# An antibody at the tryptophan loop of a PEGA domain

A lone tryptophan, flanked by an asparagine and a pair of arginines, marks a loop on the target, a bacterial PEGA domain-containing protein. The binder is an antibody Fv, with heavy and light chains each numbered sequentially. All structures here are predicted, and every verdict on binding is computed from them rather than measured.

Target: MEHVIVRFPESRIVFIDGAEGGITNRRLRVDEGTHTFKLADPKDYTPNWRRPTVTGTNPNKPMEVIFEKIQV

Starting design: VH: QVQLQQSGAELMKPGASVKISCKATGYTFSNADMEWVKQRPGHGLEWIGEIELSSGSAHYNEKFKGKATFTADKSSNTAYMQLSSLTSEDSAVYYCARTDWRDGIPMEYWGQGTSVTVSS VL: DIKMTQSPSSMYASLGERVTITCKASQDIGDDLNWFQQKPGKSPKTLIYRASTLFDGVPSRFSGSGSGQDYSLTISSLEYEDMGIYYCLQDYDYRYTFGSGTKLEIK

The two are predicted to dock like this:
Amino acid sequence: MEHVIVRFPESRIVFIDGAEGGITNRRLRVDEGTHTFKLADPKDYTPNWRRPTVTGTNPNKPMEVIFEKIQV
Amino acid sequence: QVQLQQSGAELMKPGASVKISCKATGYTFSNADMEWVKQRPGHGLEWIGEIELSSGSAHYNEKFKGKATFTADKSSNTAYMQLSSLTSEDSAVYYCARTDWRDGIPMEYWGQGTSVTVSS
Amino acid sequence: DIKMTQSPSSMYASLGERVTITCKASQDIGDDLNWFQQKPGKSPKTLIYRASTLFDGVPSRFSGSGSGQDYSLTISSLEYEDMGIYYCLQDYDYRYTFGSGTKLEIK
């Protein structure tokens, strides 16, 4: 069981592999392996999605998955 | 196997509207986006926009706002693009293409294209 | 929007030659670069995604390389069936943008 934080300047629903997986800026749990992350609408963020391989994490050292806010 | 079947060629007059369909068949019921792409000779491929098939949420290339409108019918697995106020600049082949973002492969499957010809 | 500058716009090559087509992004897009092939009269087909991963069923003579802003598609030994137009596409931003295309013809 791995740990991630999806970073974004505001609270946003996070989708992980097609399913609602949590909220930005909170610690989330995923299985070890490659996962696709994206945010709920509006499309005011970049990149379009993130596809990291998540391994070697723990609750005190989560992987950060970063989305930046853009002007759309 | 996902297959995308588009409606047939259209001969249109200036000022009219046309509606192109794109029917998905095969295995996939995943949350996916339907992309729409324009191709004119000498202009390559242009992304028009997309519609999320599960929610009907649409996002448009700024260049095509007011020109294109997307809808979808989940019960028939069919996406639609309407082009309004047609001019000769709209004469092109229009493609639908399906993106399942979970795989991280944009426009993984393409329709066969729909030719729209606007007479001058 | 992210601009994709593709070159050359067209080229002639002989059977068995090594062919390289390039694409440059106006900003860092990581590995979010894809290559498509469009044969005459057909719709585009995916060749390569994530800059360097071959799509299922694509011959191993095709390869992709690059990261950041500079990307290449290489055909190690040109075959007759490879004629067509090649496009790059960035999917870093949901507002997808294509390169202008490279028409590949065999002499």

Each variant is built on the reference, the best design so far, and compared with it. The starting design is the first reference.

## 1. Heavy Trp101Glu and Gly104Asp

In heavy CDR3, Trp101 lies against target Phe15, Asp17, Gly18, Thr36, Lys38 and Trp49, while Gly104 grazes target Trp49 and Arg51. Predicted affinity after these replacements is far lower, and both are discarded.

The variant has no reliable pose. Losing a broad aromatic surface and placing carboxylates near target Asp17 and Trp49 could each be costly.

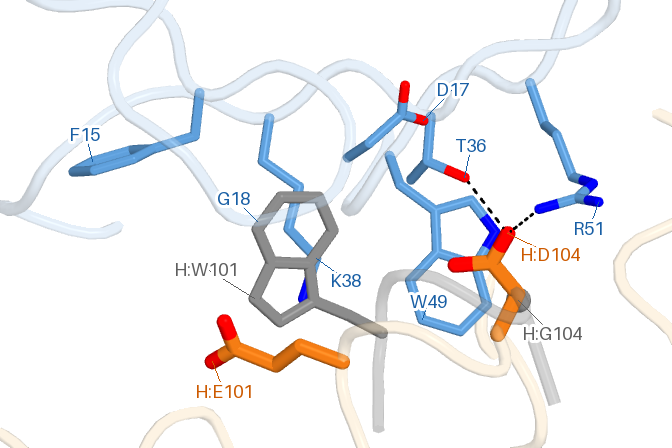
Heavy Trp101Glu and Gly104Asp near target Asp17, Lys38 and Trp49, with old side chains gray, new ones orange and target residues blue. Only one of the repeated predictions is pictured each time, with dashes for its possible hydrogen bonds; the discussion ignores those that don't recur across predictions.

## 2. Heavy His59Ile and Gly104Phe, light Tyr92Gly

Heavy His59 hydrogen-bonds to target Asp41 and rests on target Lys43, and heavy Gly104 skims target Trp49 and Arg51. Light Tyr92 covers target Thr46 and Pro47 and pairs its backbone with that of target Asn48. Of the two designs, the reference is predicted to bind far better.

No dependable pose emerges. Isoleucine cannot supply the side-chain hydrogen bond, glycine gives up a ring, and phenylalanine may crowd position 104.

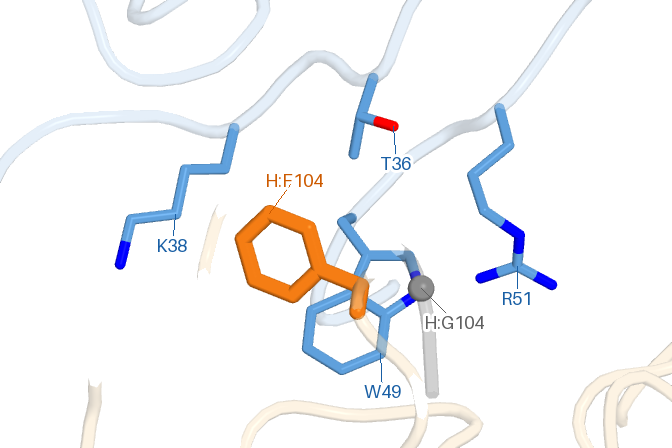
Heavy Gly104Phe, laid onto the earlier pose, near target Thr36, Lys38, Trp49 and Arg51.

## 3. Heavy Glu50Tyr and Pro106Phe

Heavy Glu50 forms a salt bridge with target Lys43, and heavy Pro106 sits against target Trp49. Given these replacements, the model expects greatly diminished binding, so the reference stands.

The pose is again uncertain. Tyrosine forfeits the charge pairing, and either new ring may be too bulky.

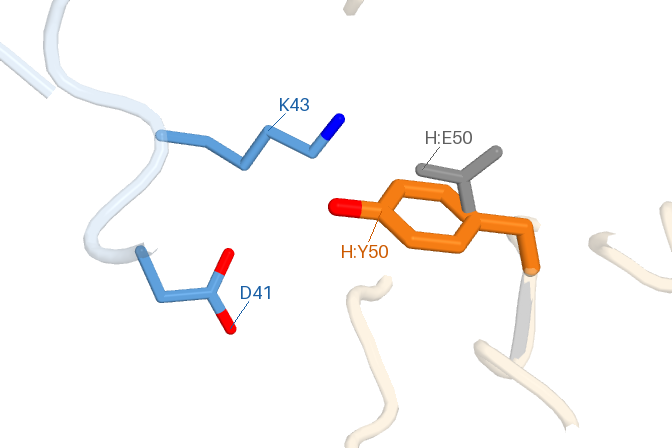
Heavy Glu50Tyr, laid onto the earlier pose, near target Asp41 and Lys43.

## 4. Heavy Trp101Tyr and Pro106Ala

Heavy Trp101 spans the patch from target Phe15 to Trp49, and heavy Pro106 also meets that tryptophan. Bearing both replacements, the binder is predicted to hold the target more strongly and becomes the reference.

Tyr101 contacts target Phe15 and Lys38, while Ala106 has no consistent partner. Heavy Asn31 reaches target Phe15 and heavy Asp33 pairs with target Lys43, although heavy Arg102 leaves target Gly18. Smaller side chains may let the heavy loops settle better, but neither replacement can be credited alone.

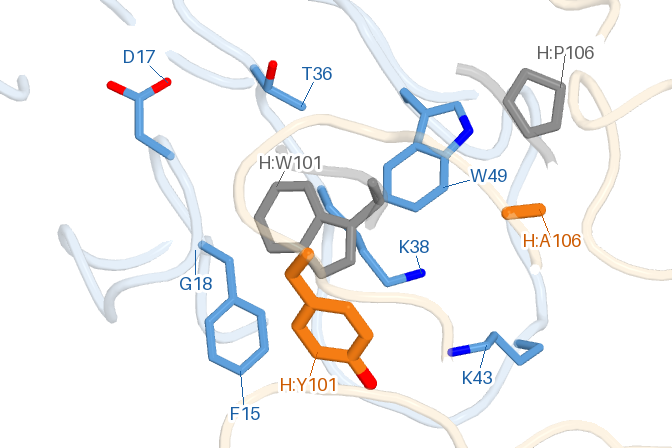
Heavy Trp101Tyr and Pro106Ala near target Phe15, Lys38, Lys43 and Trp49.

## 5. Light Asp32Trp and Tyr92Asn

Light Asp32, in CDR1, pairs with target Arg51. Light Tyr92, in CDR3, rests on target Pro47 and bonds to the backbone of target Asn48. The variant should bind less tightly than the reference and is set aside.

Trp32 meets target Trp49 but abandons the salt bridge, and Asn92 keeps only the backbone bond. The new aromatic contact apparently cannot repay these losses.

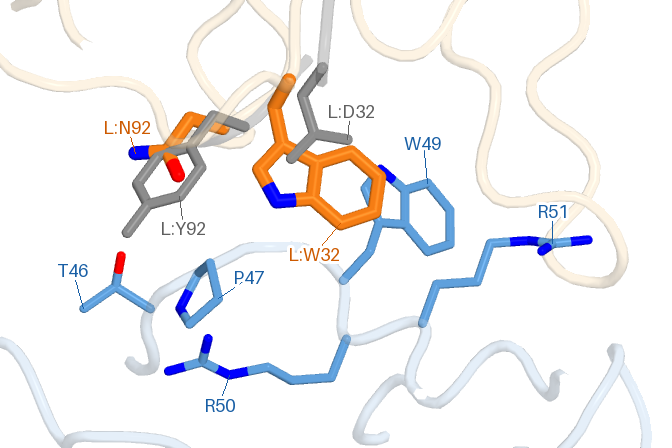
Light Asp32Trp and Tyr92Asn near target Pro47, Trp49 and Arg51.

## 6. Light Gly30Glu and Asp91Pro

Light Gly30 has no lasting contact, and light Asp91 makes a backbone hydrogen bond to target Trp49. Computed affinity turns out higher, and both replacements enter the reference.

Glu30 forms a salt bridge with target Arg50. Pro91 lies against target Trp49 and bonds through its backbone to target Asn48. Heavy Asn31 and Tyr101 shift toward target Asp17, while the bridge from heavy Asp33 lapses. An added charge pair and a rigid, nonpolar neighbor for the tryptophan may both help.

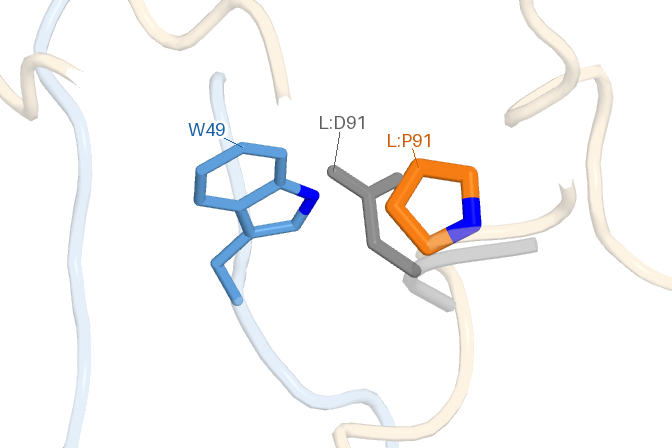
Light Asp91Pro beside target Trp49.

## 7. Heavy Asp103Lys and Gly104Asn

Heavy Asp103 makes a backbone hydrogen bond to target Arg51, and heavy Gly104 brushes target Thr36, Trp49 and Arg51. Between variant and reference, the prediction strongly favors the reference.

Lys103 scarcely reaches the arginine, Asn104 presses on all three neighbors, and heavy Asn31 and Tyr101 lose target Asp17. A positive charge beside arginine is a plausible liability, as is crowding at 104.

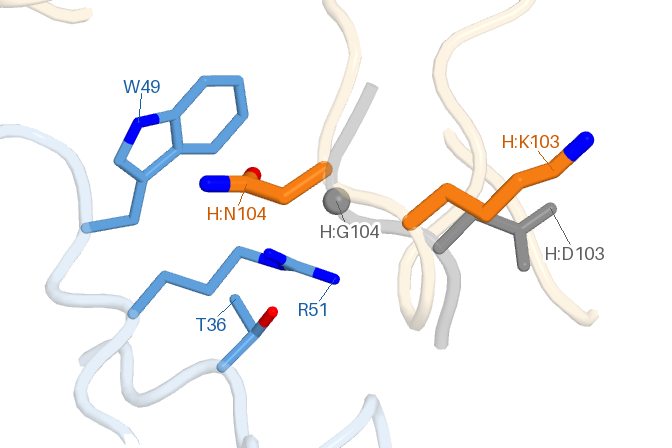
Heavy Asp103Lys and Gly104Asn near target Thr36, Trp49 and Arg51.

## 8. Light Glu30Gln and Tyr92Met

Light Glu30 pairs with target Arg50, while light Tyr92 engages target Pro47 and Asn48. With these replacements, the model expects much weaker binding, and neither is kept.

Gln30 reduces the salt bridge to a hydrogen bond, and Met92 retains both of the tyrosine's contacts. Lost charge is the visible difference, though methionine may also fit the target proline less well.

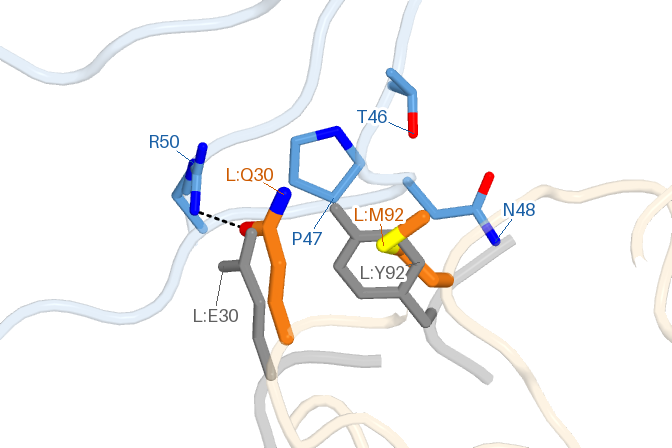
Light Glu30Gln and Tyr92Met near target Pro47, Asn48 and Arg50.

## 9. Light Tyr92Phe and Tyr94Leu

Light Tyr92 meets target Pro47 and Asn48, and light Tyr94 lies across target Lys43 and Asn48. Carrying these replacements, the binder is predicted to bind far less strongly, leaving the reference in place.

Phe92 preserves its contacts, but Leu94 touches only the lysine. Light Tyr96 gains a bond to target Asn48, and heavy Arg102 displaces heavy Asn31 and Tyr101 as the partner of target Asp17. The lost ring or hydroxyls may matter, but these modest changes hardly explain so large a drop.

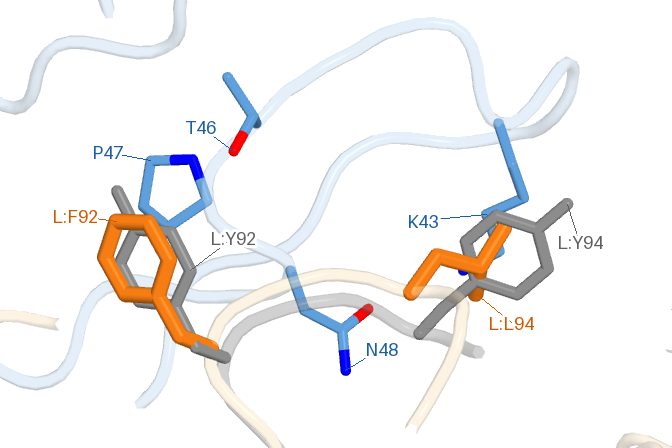
Light Tyr92Phe and Tyr94Leu near target Lys43, Pro47 and Asn48.

## 10. Heavy Asn31Gly and Arg102Lys

Heavy Asn31 hydrogen-bonds to the backbone of target Asp17, and heavy Arg102 lightly touches target Asp17 and Arg51. The variant should bind about as well as the reference, which is retained.

Both new residues only graze target Asp17, with Gly31 also near target Gly18. The lost hydrogen bond seems dispensable, and lysine conserves the charge.

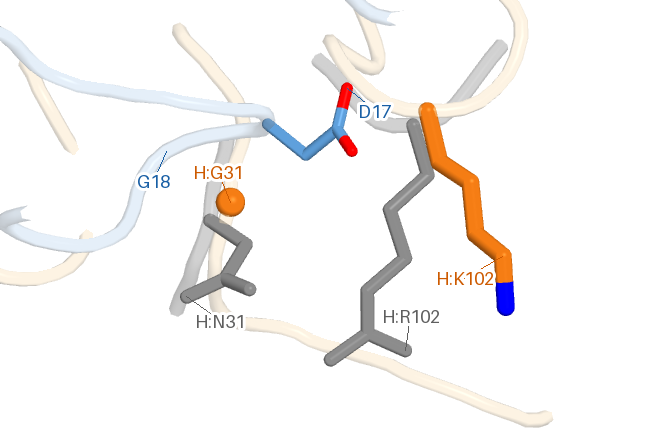
Heavy Asn31Gly and Arg102Lys near target Asp17 and Gly18.

## 11. Heavy Ser30Thr, Arg102Lys and Gly104Ala

Heavy Ser30 has no regular partner. Heavy Arg102 skims target Asp17 and Arg51, and heavy Gly104 skims target Thr36, Trp49 and Arg51. Predicted affinity is essentially unchanged, as is the reference.

Thr30 stays free, Lys102 engages target Asp17 and Thr36, and Ala104 settles against target Trp49. Heavy Asn31 and Tyr101 lose their hold on target Asp17, and Tyr101 also its bond to target Thr36, so gains and losses may cancel.

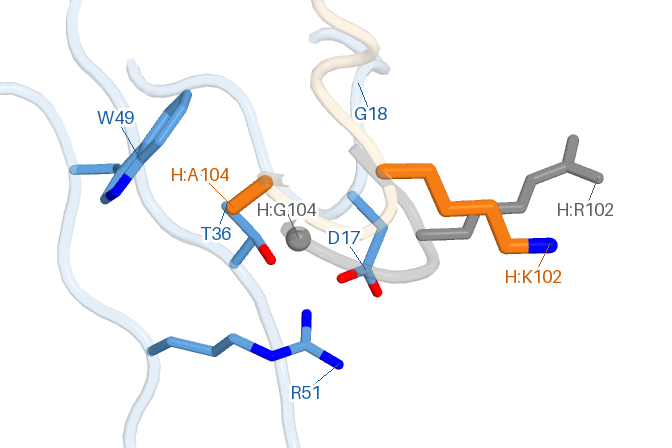
Heavy Arg102Lys and Gly104Ala near target Asp17, Thr36 and Trp49.

## 12. Heavy His59Asn, light Pro91Leu

Heavy His59 contacts target Asp41 and Lys43, while light Pro91 contacts target Asn48 and Trp49. Of the two designs, the better predicted binder by a wide margin is the reference.

Asn59 reproduces the histidine's contacts, but Leu91 nearly loses both partners, and heavy contacts with target Asp17 and Thr36 lapse. New salt bridges from heavy Asp33 and Glu50 to target Lys43 do not compensate. Losing the proline's fit is the likelier cause.

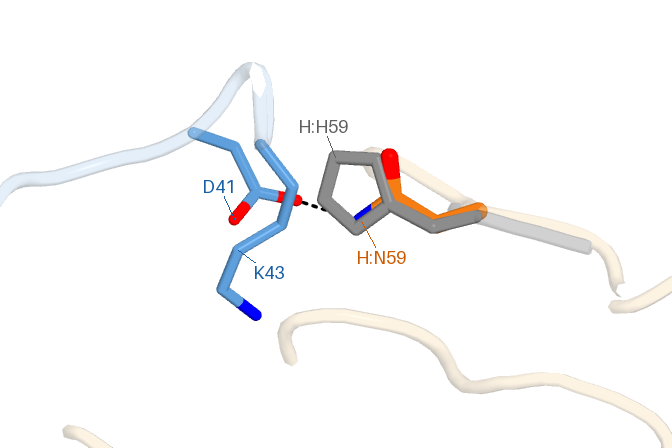
Heavy His59Asn near target Asp41 and Lys43, with the old binder laid onto the new pose.

## 13. Heavy Glu52Asn, Leu53Pro and Gly104Ala

In heavy CDR2, Glu52 lies close to the like charge of target Asp41, and Leu53 makes no persistent contact. Heavy Gly104 grazes target Thr36, Trp49 and Arg51. Given all three replacements, the model expects improved binding, and this becomes the reference.

Asn52 and Pro53 have no stable partners, while Ala104 rests on target Trp49. Heavy Glu50 pairs with target Lys43, and heavy Arg102 takes over target Asp17 from heavy Asn31 and Tyr101. Since Ala104 also appears in variant 11 without a net gain, relief of repulsion is an attractive explanation, though Pro53 may help by shaping the loop.

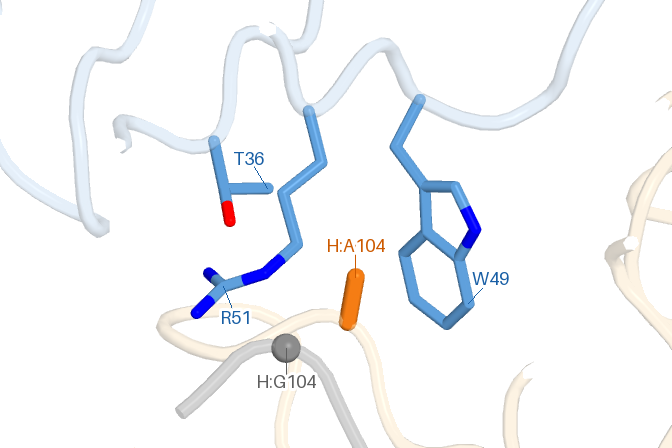
Heavy Gly104Ala near target Thr36, Trp49 and Arg51.

## 14. Light Pro91Asp and Tyr94Lys

Light Pro91 holds target Asn48 and Trp49, and light Tyr94 covers target Lys43 and Asn48. Bearing these replacements, the binder is expected to bind much less strongly and is discarded.

Asp91 still touches the tryptophan but loses the backbone bond. Lys94 hydrogen-bonds to target Tyr45 and Asn48, yet brings its charge close to target Lys43. Heavy Ser57 and His59 release target Asp41, and heavy Asp103 loses its bridge to target Arg51. Repulsion and a poorer fit at 91 probably outweigh the new bonds.

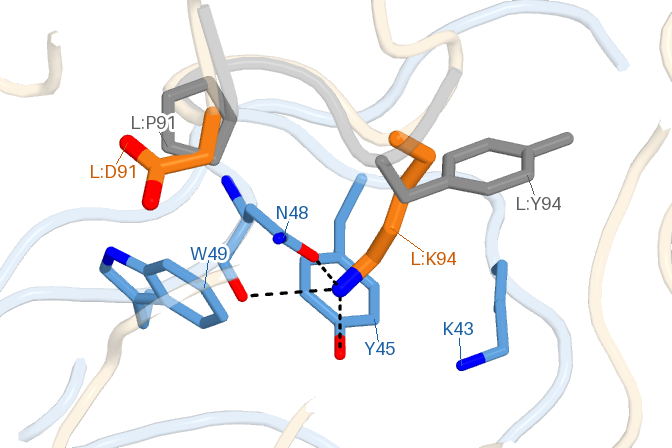
Light Pro91Asp and Tyr94Lys near target Lys43, Tyr45, Asn48 and Trp49.

## 15. Heavy His59Asp and Tyr101Ile, light Asp32Ser

Heavy His59 meets target Asp41 and Lys43, and heavy Tyr101 lies against target Gly18, Lys38 and Trp49. Light Asp32 now hydrogen-bonds to that tryptophan. The variant should bind less tightly than the reference, which remains.

Asp59 bridges to target Lys43 but faces the like charge of target Asp41. Ile101 and Ser32 make only glancing contacts, and heavy Ala106 leaves target Trp49. A looser enclosure of the tryptophan may account for much of the loss.

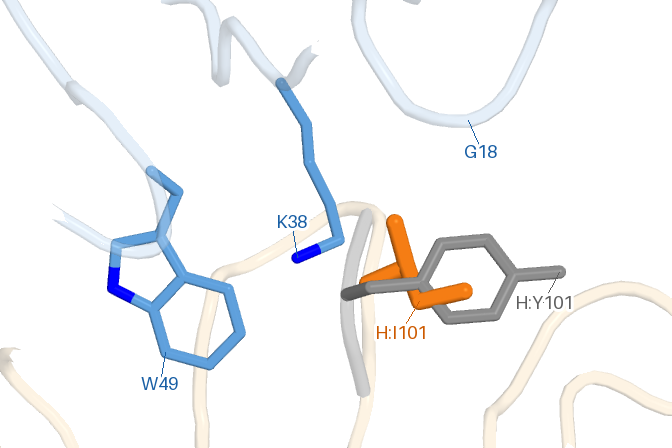
Heavy Tyr101Ile near target Gly18, Lys38 and Trp49.

## 16. Light Arg50Leu, Tyr92Glu and Tyr94Val

Light Arg50 leans on target Arg51 despite their like charges, while light Tyr92 and Tyr94 cover target Pro47, Asn48 and Lys43. Computed affinity turns out far lower, and none of the replacements is kept.

All three new residues retain their partners, and Leu50 removes the repulsion. Target Asp41 trades heavy Ser57 and His59 for heavy Asn52 and Ser55. The contacts leave the size of the loss unexplained, though two aromatic surfaces are gone.

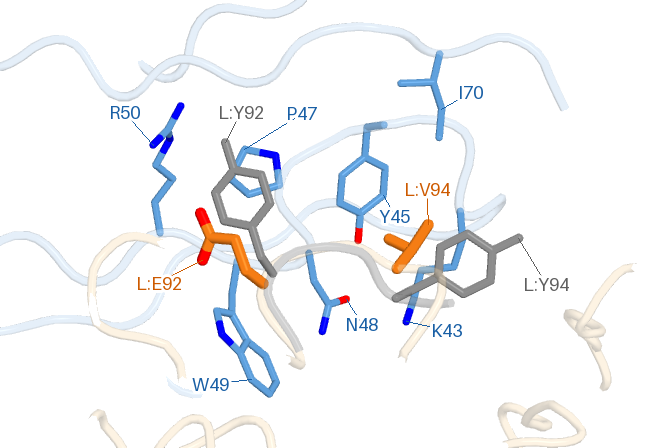
Light Tyr92Glu and Tyr94Val near target Lys43, Pro47 and Asn48.

## 17. Heavy Ala106Pro, light Pro91Asp

Heavy Ala106 and light Pro91 both rest on target Trp49, and the proline also bonds to target Asn48. These replacements restore the starting residues. Of the two designs, the reference is predicted to be far the stronger binder.

Pro106 hardly reaches the tryptophan, while Asp91 touches and hydrogen-bonds to it but loses target Asn48. Heavy Glu50, Tyr101 and Arg102 also shed contacts, suggesting that the fit around the tryptophan positions the wider interface.

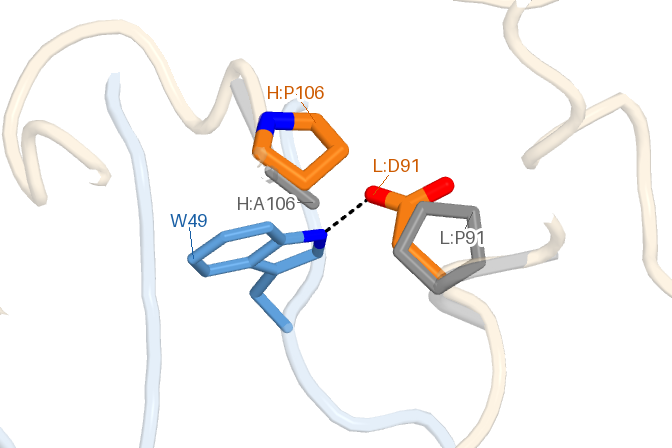
Heavy Ala106Pro and light Pro91Asp beside target Trp49.

## What this target wants from a binder

The best design is variant 13, which has a confidently modelled interface and is predicted to bind far better than the start. It carries heavy Glu52Asn, Leu53Pro, Trp101Tyr, Gly104Ala and Pro106Ala, with light Gly30Glu and Asp91Pro.

Final design: VH: QVQLQQSGAELMKPGASVKISCKATGYTFSNADMEWVKQRPGHGLEWIGEINPSSGSAHYNEKFKGKATFTADKSSNTAYMQLSSLTSEDSAVYYCARTDYRDAIAMEYWGQGTSVTVSS VL: DIKMTQSPSSMYASLGERVTITCKASQDIEDDLNWFQQKPGKSPKTLIYRASTLFDGVPSRFSGSGSGQDYSLTISSLEYEDMGIYYCLQPYDYRYTFGSGTKLEIK

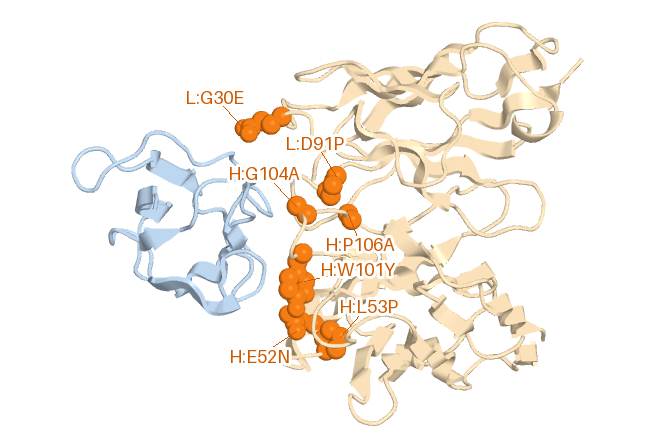
The final complex, with the target pale blue, the binder pale orange and side chains that differ from the start as orange spheres.

Because replacements always come in groups, the preferences at single positions are inferences. The predictions favor a close enclosure of target Trp49: an aromatic ring at heavy 101, compact residues at heavy 99, 104 and 106, proline at light 91, and a hydrogen bond from light Asp32. They also favor tyrosines at light 92 and 94, covering target Pro47, Asn48 and Lys43, since every variant replacing either fares worse.

Around this core, the favored design matches charges, with light Glu30 facing target Arg50, heavy Asp103 facing target Arg51, and heavy Glu50 facing target Lys43. Target Asp41 is met by hydrogen bonds from heavy Ser57 and His59, with a neutral residue at heavy 52. Heavy 31 appears tolerant, and heavy 102 accepts either arginine or lysine.

The predictions argue against anything larger than alanine at heavy 104, loss of the ring at heavy 101, acids near target Asp41, and added positive charges beside target Lys43 or Arg51, even when they bring new hydrogen bonds.